# Edits to a helical minibinder against an Acidobacteriota DUF1801 protein

The binder covered a surface of strands, loops and adjoining helix on a DUF1801 domain-containing protein from an Acidobacteriota bacterium. Aromatic and aliphatic side chains shared this surface with charged and polar ones.

Target sequence: MATSSDFEAIFARLRSILAPHSVRLSVKADAPDHYCLEIPLSPKVNKGFPVGWVKIGRGYVSYHFMPVYMFPELRASISQKLRARMQGKSCFNFKVVDEDLFKELEQVTEKGFAIAKDAGYEP

Starting binder, 78 residues: SIEIELEMLEILINLYKDDKEYLEEYQDILDALDDDQEEEREEVEIKIDVPEDSIELLKEWIEDIEEYLREQAAAAAQ

Predicted starting complex, target first:
């Protein structure tokens, strides 16, 4: 079993991918083991929607990013190595720090937010 | 309009169904393991943890959107 300090480092790094986007989004959760962003209310959006979250679990630190499910082109662009960490179509599980994968995930996240904005999900 | 809410509800419901399928798959594997296969059982339980957490969160968002849509339908009927 990985130590709690290892998972804390992974969580902090993955949170750092999402946190810059909080200036335009709603922070639903901000705790030591959970960080969640929602699409905020706007003239076109009447209820908050989850868009990305990261959570420390028992055996993984899991990174969830809805645009990976929502936009097949984004999902198709993910490398085989990063795809090997996916569970389902929007969740990435990590047990160890892998900065190359985290940098790719950061790029996927930036692309996903850009696509979501062009599609009208973000104000 | 409620177009975005309907789109997000469909997405959330599909993700919820996917998580339920993964949970069922891993539960079947866990049920097939002997009680004394402790390391193998723990490995499967760790994988079950992910969809269980996600299912709980997805249900909350689904319920919120469904309640909103029901309120809109009721208002339109008046």
């Amino acid at each position: 079993m990985a130590t709690s300090s290892d998972f804390e480092a992974i969580f902090a790094r993955l949170r750092s991918i999402l946190a810059p986007h909080s200036v335009r989004l709603s922070v639903k959760a901000d705790a030591p083991d959970h960080y969640c962003l929602e699409i905020p209310l706007s003239p076109k959006v009447n209820k908050g929607f989850p868009v990305g979250w990261v959570k420390i679990g028992r055996g993984y630190v899991s990174y969830h990013f809805m645009p990976v499910y929502m936009f097949p082109e984004l999902r198709a662009s993910i490398s085989q190595k990063l795809r090997a960490r996916m569970q389902g179509k929007s969740c990435f599980n990590f047990k160890v720090v892998d900065e190359d994968l985290f940098k790719e995930l950061e790029q996927v996240t930036e692309k996903g937010f850009a696509i979501a904005k062009d599609a009208g999900y973000e104000p | 309009s409620i177009e975005i809410e309907l789109e997000m509800l469909e997405i959330l419901i599909n993700l919820y169904k996917d998580d339920k399928e993964y949970l069922e798959e891993y539960q079947d594997i866990l049920d097939a393991l002997d009680d004394d296969q402790e390391e193998e059982r723990e490995e499967v339980e760790i994988k079950i943890d992910v969809p269980e957490d996600s299912i709980e969160l997805l249900k909350e968002w689904i319920e919120d959107i469904e309640e909103y849509l029901r309120e809109q339908a009721a208002a339109a009927a008046q």

All structures and changes in binding were computed, and none was measured. Each candidate was made from, and compared with, the best design up to that point, called the reference.

## 1. L12P/D53N

Binder L12, in helix 1, rested against target P50, and binder D53, in helix 2, formed a salt bridge with target K55. With L12P/D53N in place, predicted binding was weaker than for the reference.

P12 made no steady contact, and N53 touched target K55 without pairing charges. Proline tends to disrupt helices and may have disturbed helix 1, but its effect could not be separated from that of the lost salt bridge.

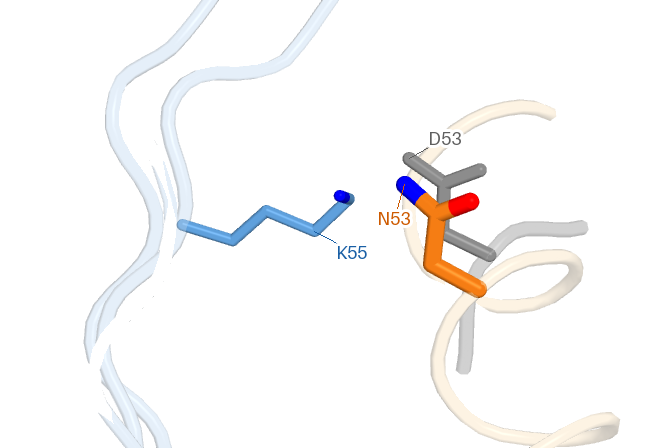
Binder edit D53N, with the old side chain in gray, the new one in orange and target K55 in blue. Only one of the repeated predictions is pictured each time, with dashes for its possible hydrogen bonds; a bond that most other predictions lack is treated as absent in the text.

## 2. M8W/D64N

Binder M8, in helix 1, lay against target F49 and Y121, while binder D64, in helix 2, only grazed target K47. The model judged M8W/D64N an equivalent binder, and the reference stood.

The larger W8 retained both partners and also reached target I39 and M70, and N64 settled against target K47. The wider contact brought no net gain, though the edits could have offset each other.

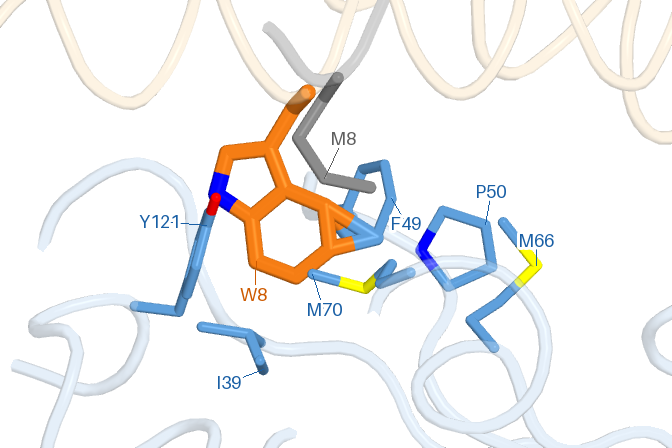
Binder edit M8W among target I39, F49, P50, M66, M70 and Y121.

## 3. V50A/D64N

Binder V50, in helix 2, touched target Q87, and binder D64 lay just within reach of target K47. The V50A/D64N variant was expected to bind about as well as the reference and was not kept.

The pose shifted: A50 met target Y60 and hydrogen-bonded to it through the backbone, while N64 contacted target K47. The rearrangement may have balanced gains against losses.

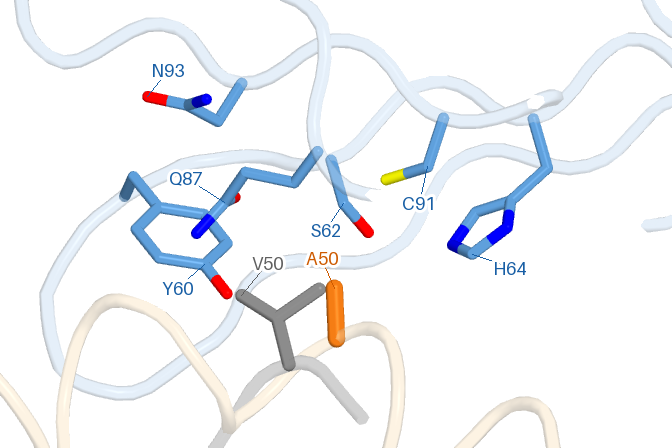
Binder edit V50A with target Y60, Q87, C91 and nearby residues.

## 4. I65Q

Binder I65, in helix 2, sat against target F49. The predicted affinity of the I65Q variant was maintained, leaving the reference unchanged.

Q65 leaned on target L41 instead, and binder L12 picked up contact with target F49. That exchange may explain why a polar side chain was tolerated.

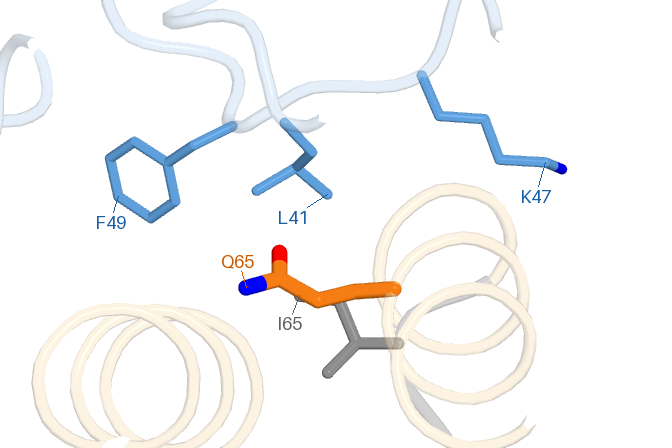
Binder edit I65Q with target L41, K47 and F49.

## 5. I46V

Binder I46, in helix 2, covered target loop residues G59 and Y60. With I46V in place, computed binding was about the same, and the edit was set aside.

Valine, shorter by one carbon, touched target R58 and G59. This loop seemed to accept some variation in aliphatic shape.

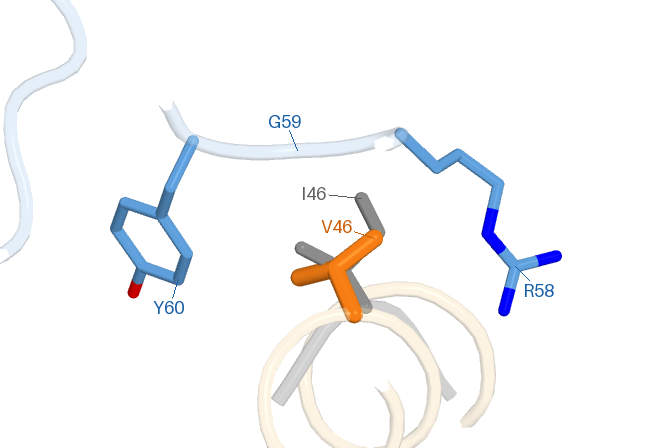
Binder edit I46V beside target R58, G59 and Y60.

## 6. D64N

Binder D64, in marginal contact with target K47, was edited alone. The predicted verdict on D64N was an improved binder, and it became the reference.

The neutral amide lay against target K47. Binder I11 and L12 gained contact with target F49, and binder I65 with target L41. Near the binder's N terminus, S1 and E5 lost hydrogen bonds to target N46, and I4 left target F49.

Better hydrophobic packing may have helped, since removing an acid near a lysine offers no obvious electrostatic benefit. Similar shifts had occurred in unimproved candidates, however, so this explanation was incomplete. The result also suggested that M8W and V50A had each cancelled the benefit of D64N.

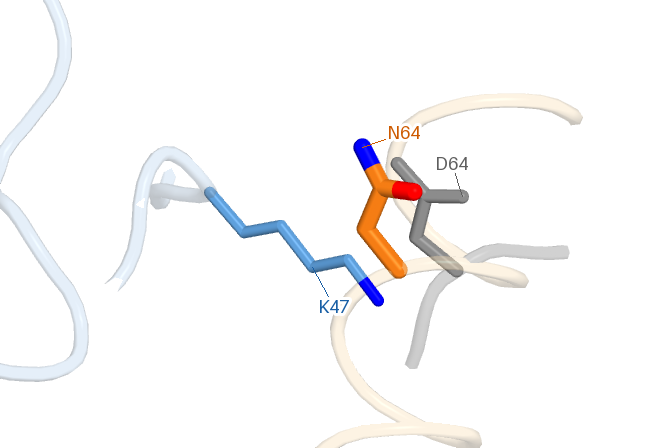
Binder edit D64N beside target K47.

## 7. L12I

In the D64N reference, binder L12 contacted target F49 and P50. The L12I variant was expected to bind less tightly and was dropped.

I12 kept both partners, but neighboring binder I11 lost target F49. Isoleucine branches closer to the backbone than leucine, which may have changed how helix 1 sat on this strand.

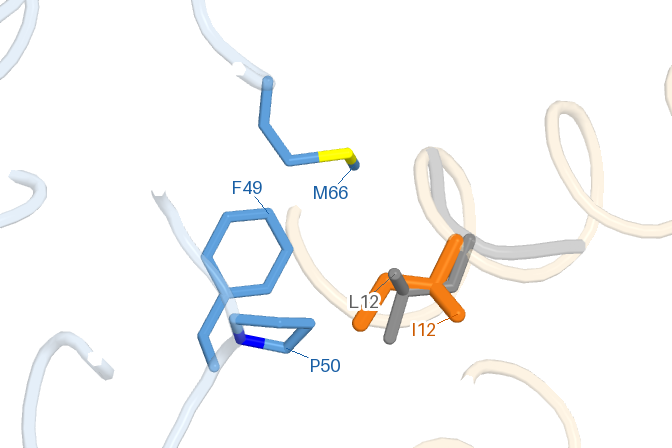
Binder edit L12I with target F49, P50 and M66.

## 8. E5F/D53Y

Binder E5, in helix 1, scarcely reached target L41, and binder D53 now only brushed target K55. The modelled affinity of the E5F/D53Y variant decreased.

F5 remained marginal, while Y53 hydrogen-bonded to target H34 and lay against target W53 and K55. Elsewhere, binder I11 lost target F49, and binder E45 and D49 lost their polar links to target R58. Accommodating the rings may have cost more than the new contacts returned.

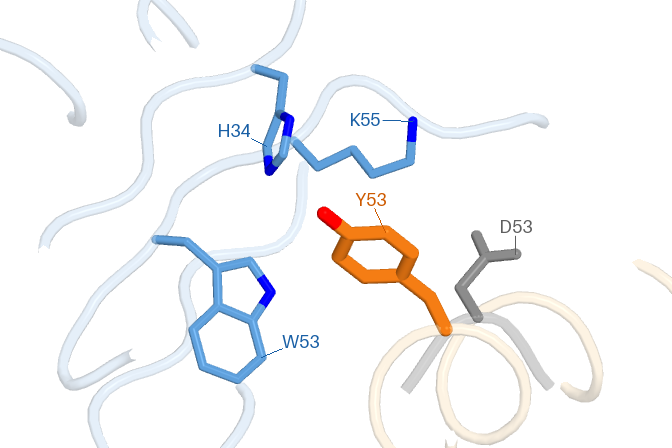
Binder edit D53Y with target H34, W53 and K55.

## 9. Y26F

Binder Y26, in helix 1, made only glancing contact with target Q87. With Y26F in place, predicted binding was weaker.

F26 was equally peripheral, but binder K47 lost its hydrogen bond to target Y60. The hydroxyl may have mattered indirectly; the local contacts did not explain the decline.

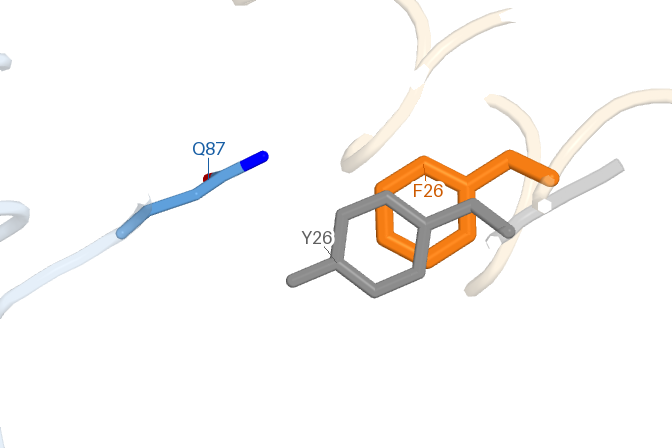
Binder edit Y26F near target Q87.

## 10. L57I

Binder L57, in helix 2, rested on target strand residue W53. The model classed L57I as an impaired binder.

I57 still touched target W53, so no lost contact accounted for the result. Isoleucine's lower helix propensity or different shape was only a possible cause.

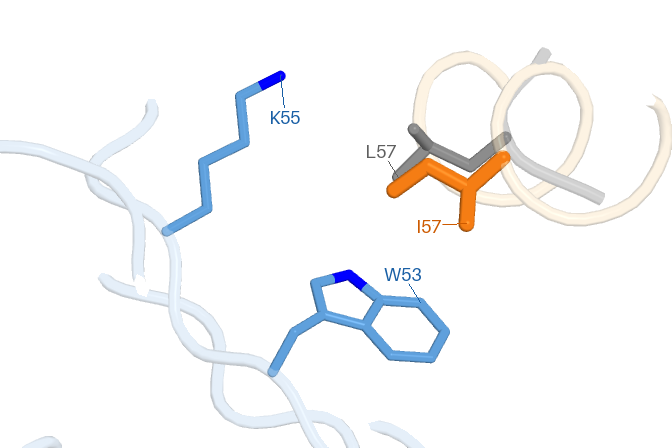
Binder edit L57I with target W53 and K55.

## 11. E5L/I46L

Binder E5 skimmed target L41, and binder I46 spanned target R58, G59 and Y60. The E5L/I46L variant was expected to match the reference and was not carried forward.

L5 made fuller contact with target L41, whereas L46 kept only target R58 and G59. Hydrogen bonds from binder E45 and K47 to that loop also disappeared, so a gain on helix 1 may have offset losses on helix 2.

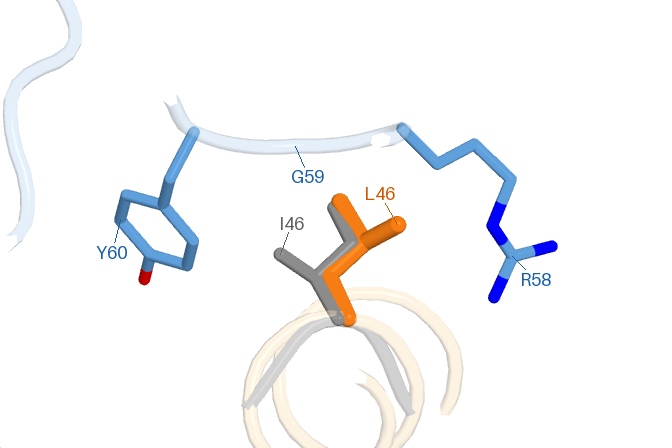
Binder edit I46L beside target R58, G59 and Y60.

## 12. I11L

Binder I11, in helix 1, nestled among target F49, Y69 and M70. The computed affinity of the I11L variant fell.

L11 retained target Y69 and M70 but lost F49. Because the two side chains are isomers, shape probably allowed isoleucine to bridge the target's strand and helix.

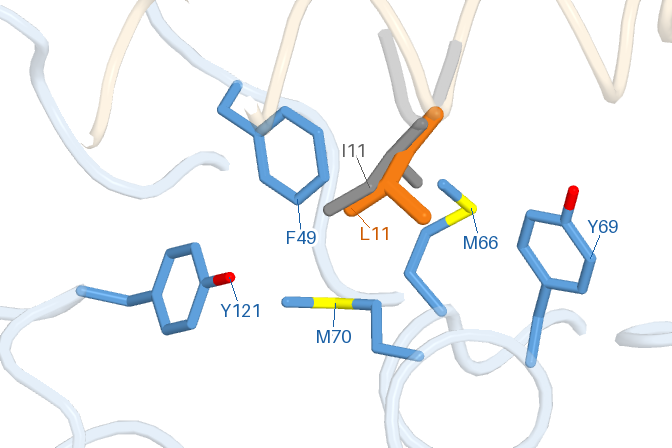
Binder edit I11L among target F49, M66, Y69, M70 and Y121.

## 13. N64I/Y68M

Late in helix 2, binder N64 contacted target K47, and binder Y68 contacted target L41. With N64I/Y68M in place, modelled binding was weaker than for the reference.

I64 still met target K47, but M68 only grazed target V45. Binder W61 lost both its hydrogen bond to target E38 and its contact with target W53. Loosening this tryptophan plausibly contributed, although either edit could have caused it.

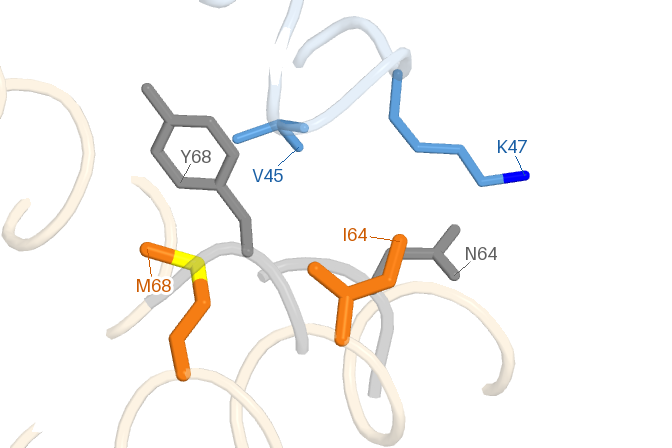
Binder edits N64I/Y68M with target V45 and K47, the old binder superposed on the new pose.

## 14. L15I/D49V

Binder L15, in helix 1, lay against target M66 and Y69, and binder D49, in helix 2, formed a salt bridge with target R58. The predicted verdict on L15I/D49V was an impaired binder.

I15 kept both partners. V49 touched target R58 but could not pair with its charge, and binder E45 and K47 lost hydrogen bonds to the same loop. These polar losses offered a likely reason, though neither edit was tested alone.

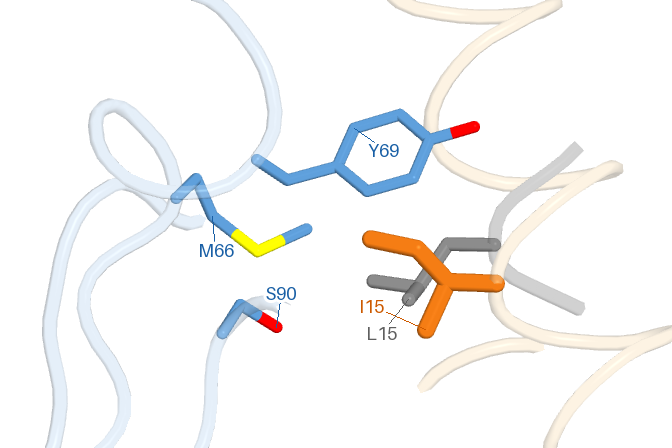
Binder edit L15I with target M66, Y69 and S90.

## 15. D53S

Binder D53 had little contact with target K55 in the reference. The D53S variant was expected to bind equally well, so the D64N design remained the reference.

S53 hydrogen-bonded to target K55, while binder D49 exchanged its salt bridge with target R58 for a hydrogen bond to that residue's backbone. The polar changes appeared to balance.

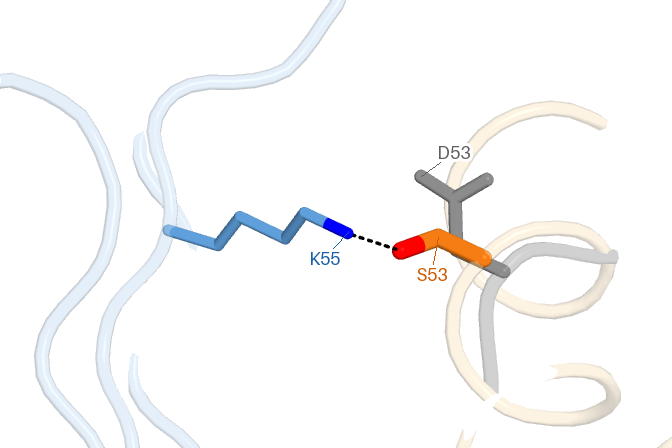
Binder edit D53S beside target K55.

## 16. K47R/L57D

Binder K47, in helix 2, hydrogen-bonded to target Y60 and, through its backbone, to target Q87. Binder L57 lay on target W53. The predicted affinity of the K47R/L57D variant increased, and both edits joined D64N in the reference.

R47 lay against target Y60 and kept the backbone bond, and binder E43 gained a hydrogen bond to that tyrosine. D57 left target W53 for a salt bridge with target K55. Aspartate also favors helices less than leucine does, but unlike isoleucine it supplied a complementary charge, which may have outweighed that cost. Neither edit could be credited separately.

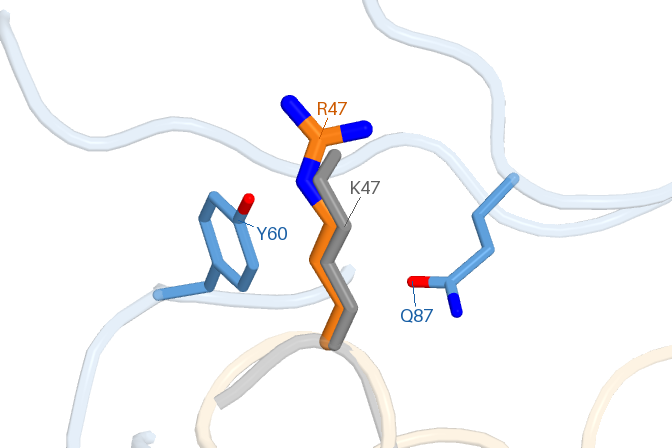
Binder edit K47R with target Y60 and Q87.

## 17. E5H/L15F

Binder E5 hardly reached target L41. Binder L15 contacted target M66 and Y69, with a backbone hydrogen bond to the latter. With E5H/L15F in place, predicted binding was about the same, and the reference was retained.

H5 touched target L41 and hydrogen-bonded to its backbone, and F15 added target S90 to the existing contacts. Binder Y68, however, lost its own bond to the backbone of target L41 and its contact with target S42, suggesting that interactions had merely been traded.

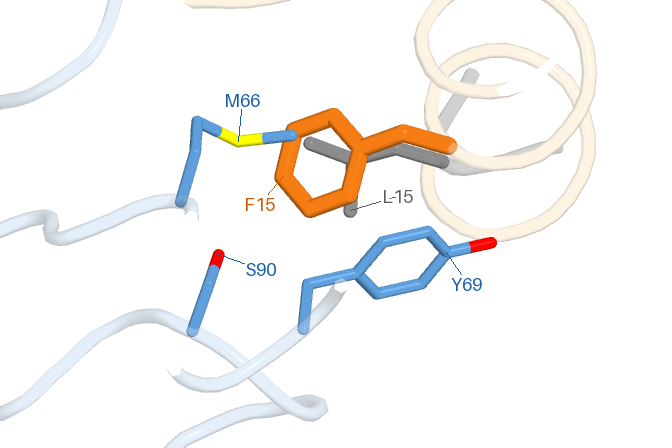
Binder edit L15F with target M66, Y69 and S90.

## The final design and the target's preferences

The best design carried K47R/L57D/D64N, all in helix 2, and was predicted to bind far better than the starting binder.

Final sequence: SIEIELEMLEILINLYKDDKEYLEEYQDILDALDDDQEEEREEVEIRIDVPEDSIEDLKEWIENIEEYLREQAAAAAQ

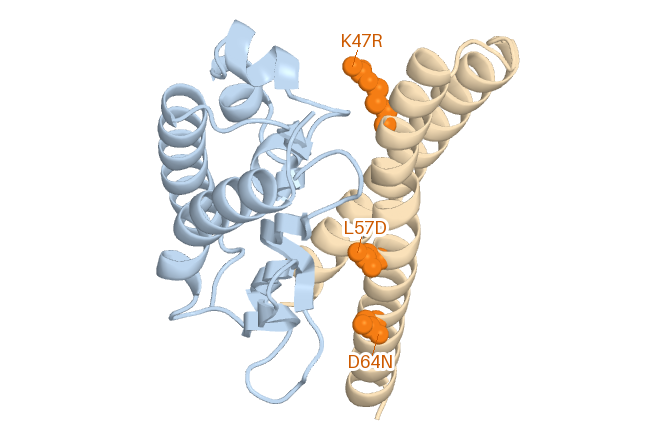
The whole final complex, with the target in pale blue, the binder in pale orange and the side chains changed by K47R/L57D/D64N as orange spheres.

On helix 1, the predictions favored closely fitted hydrophobic side chains. Binder M8, I11, L12 and L15 covered target I39, F49, P50, M66, Y69, M70 and Y121. Isoleucine at 11 and leucine at 12 each outperformed its isomer, while candidates with aromatic rings at 8 or 15 brought no net gain.

On helix 2, the predictions favored acids at binder positions 49 and 57, facing target R58 and K55, together with arginine at 47 against target Y60, although this evidence came from paired edits. Asparagine at 64, against target K47, was the only edit that improved predicted binding alone. Binder W61 engaged target E38, P50 and W53, and binder Y68 held the loop around target L41. Binder positions 46, 53 and 65 were more permissive, accepting valine, serine and glutamine, respectively.

The predictions argued against isoleucine at binder position 57 and against removing the hydroxyl of binder Y26. Less certainly, because the edits were paired, they disfavored proline at 12, tyrosine at 53, and loss of the acid at 49 or the ring at 68. Extra contacts generally brought no predicted benefit when established ones to target F49 or the target's R58–Y60 loop were lost.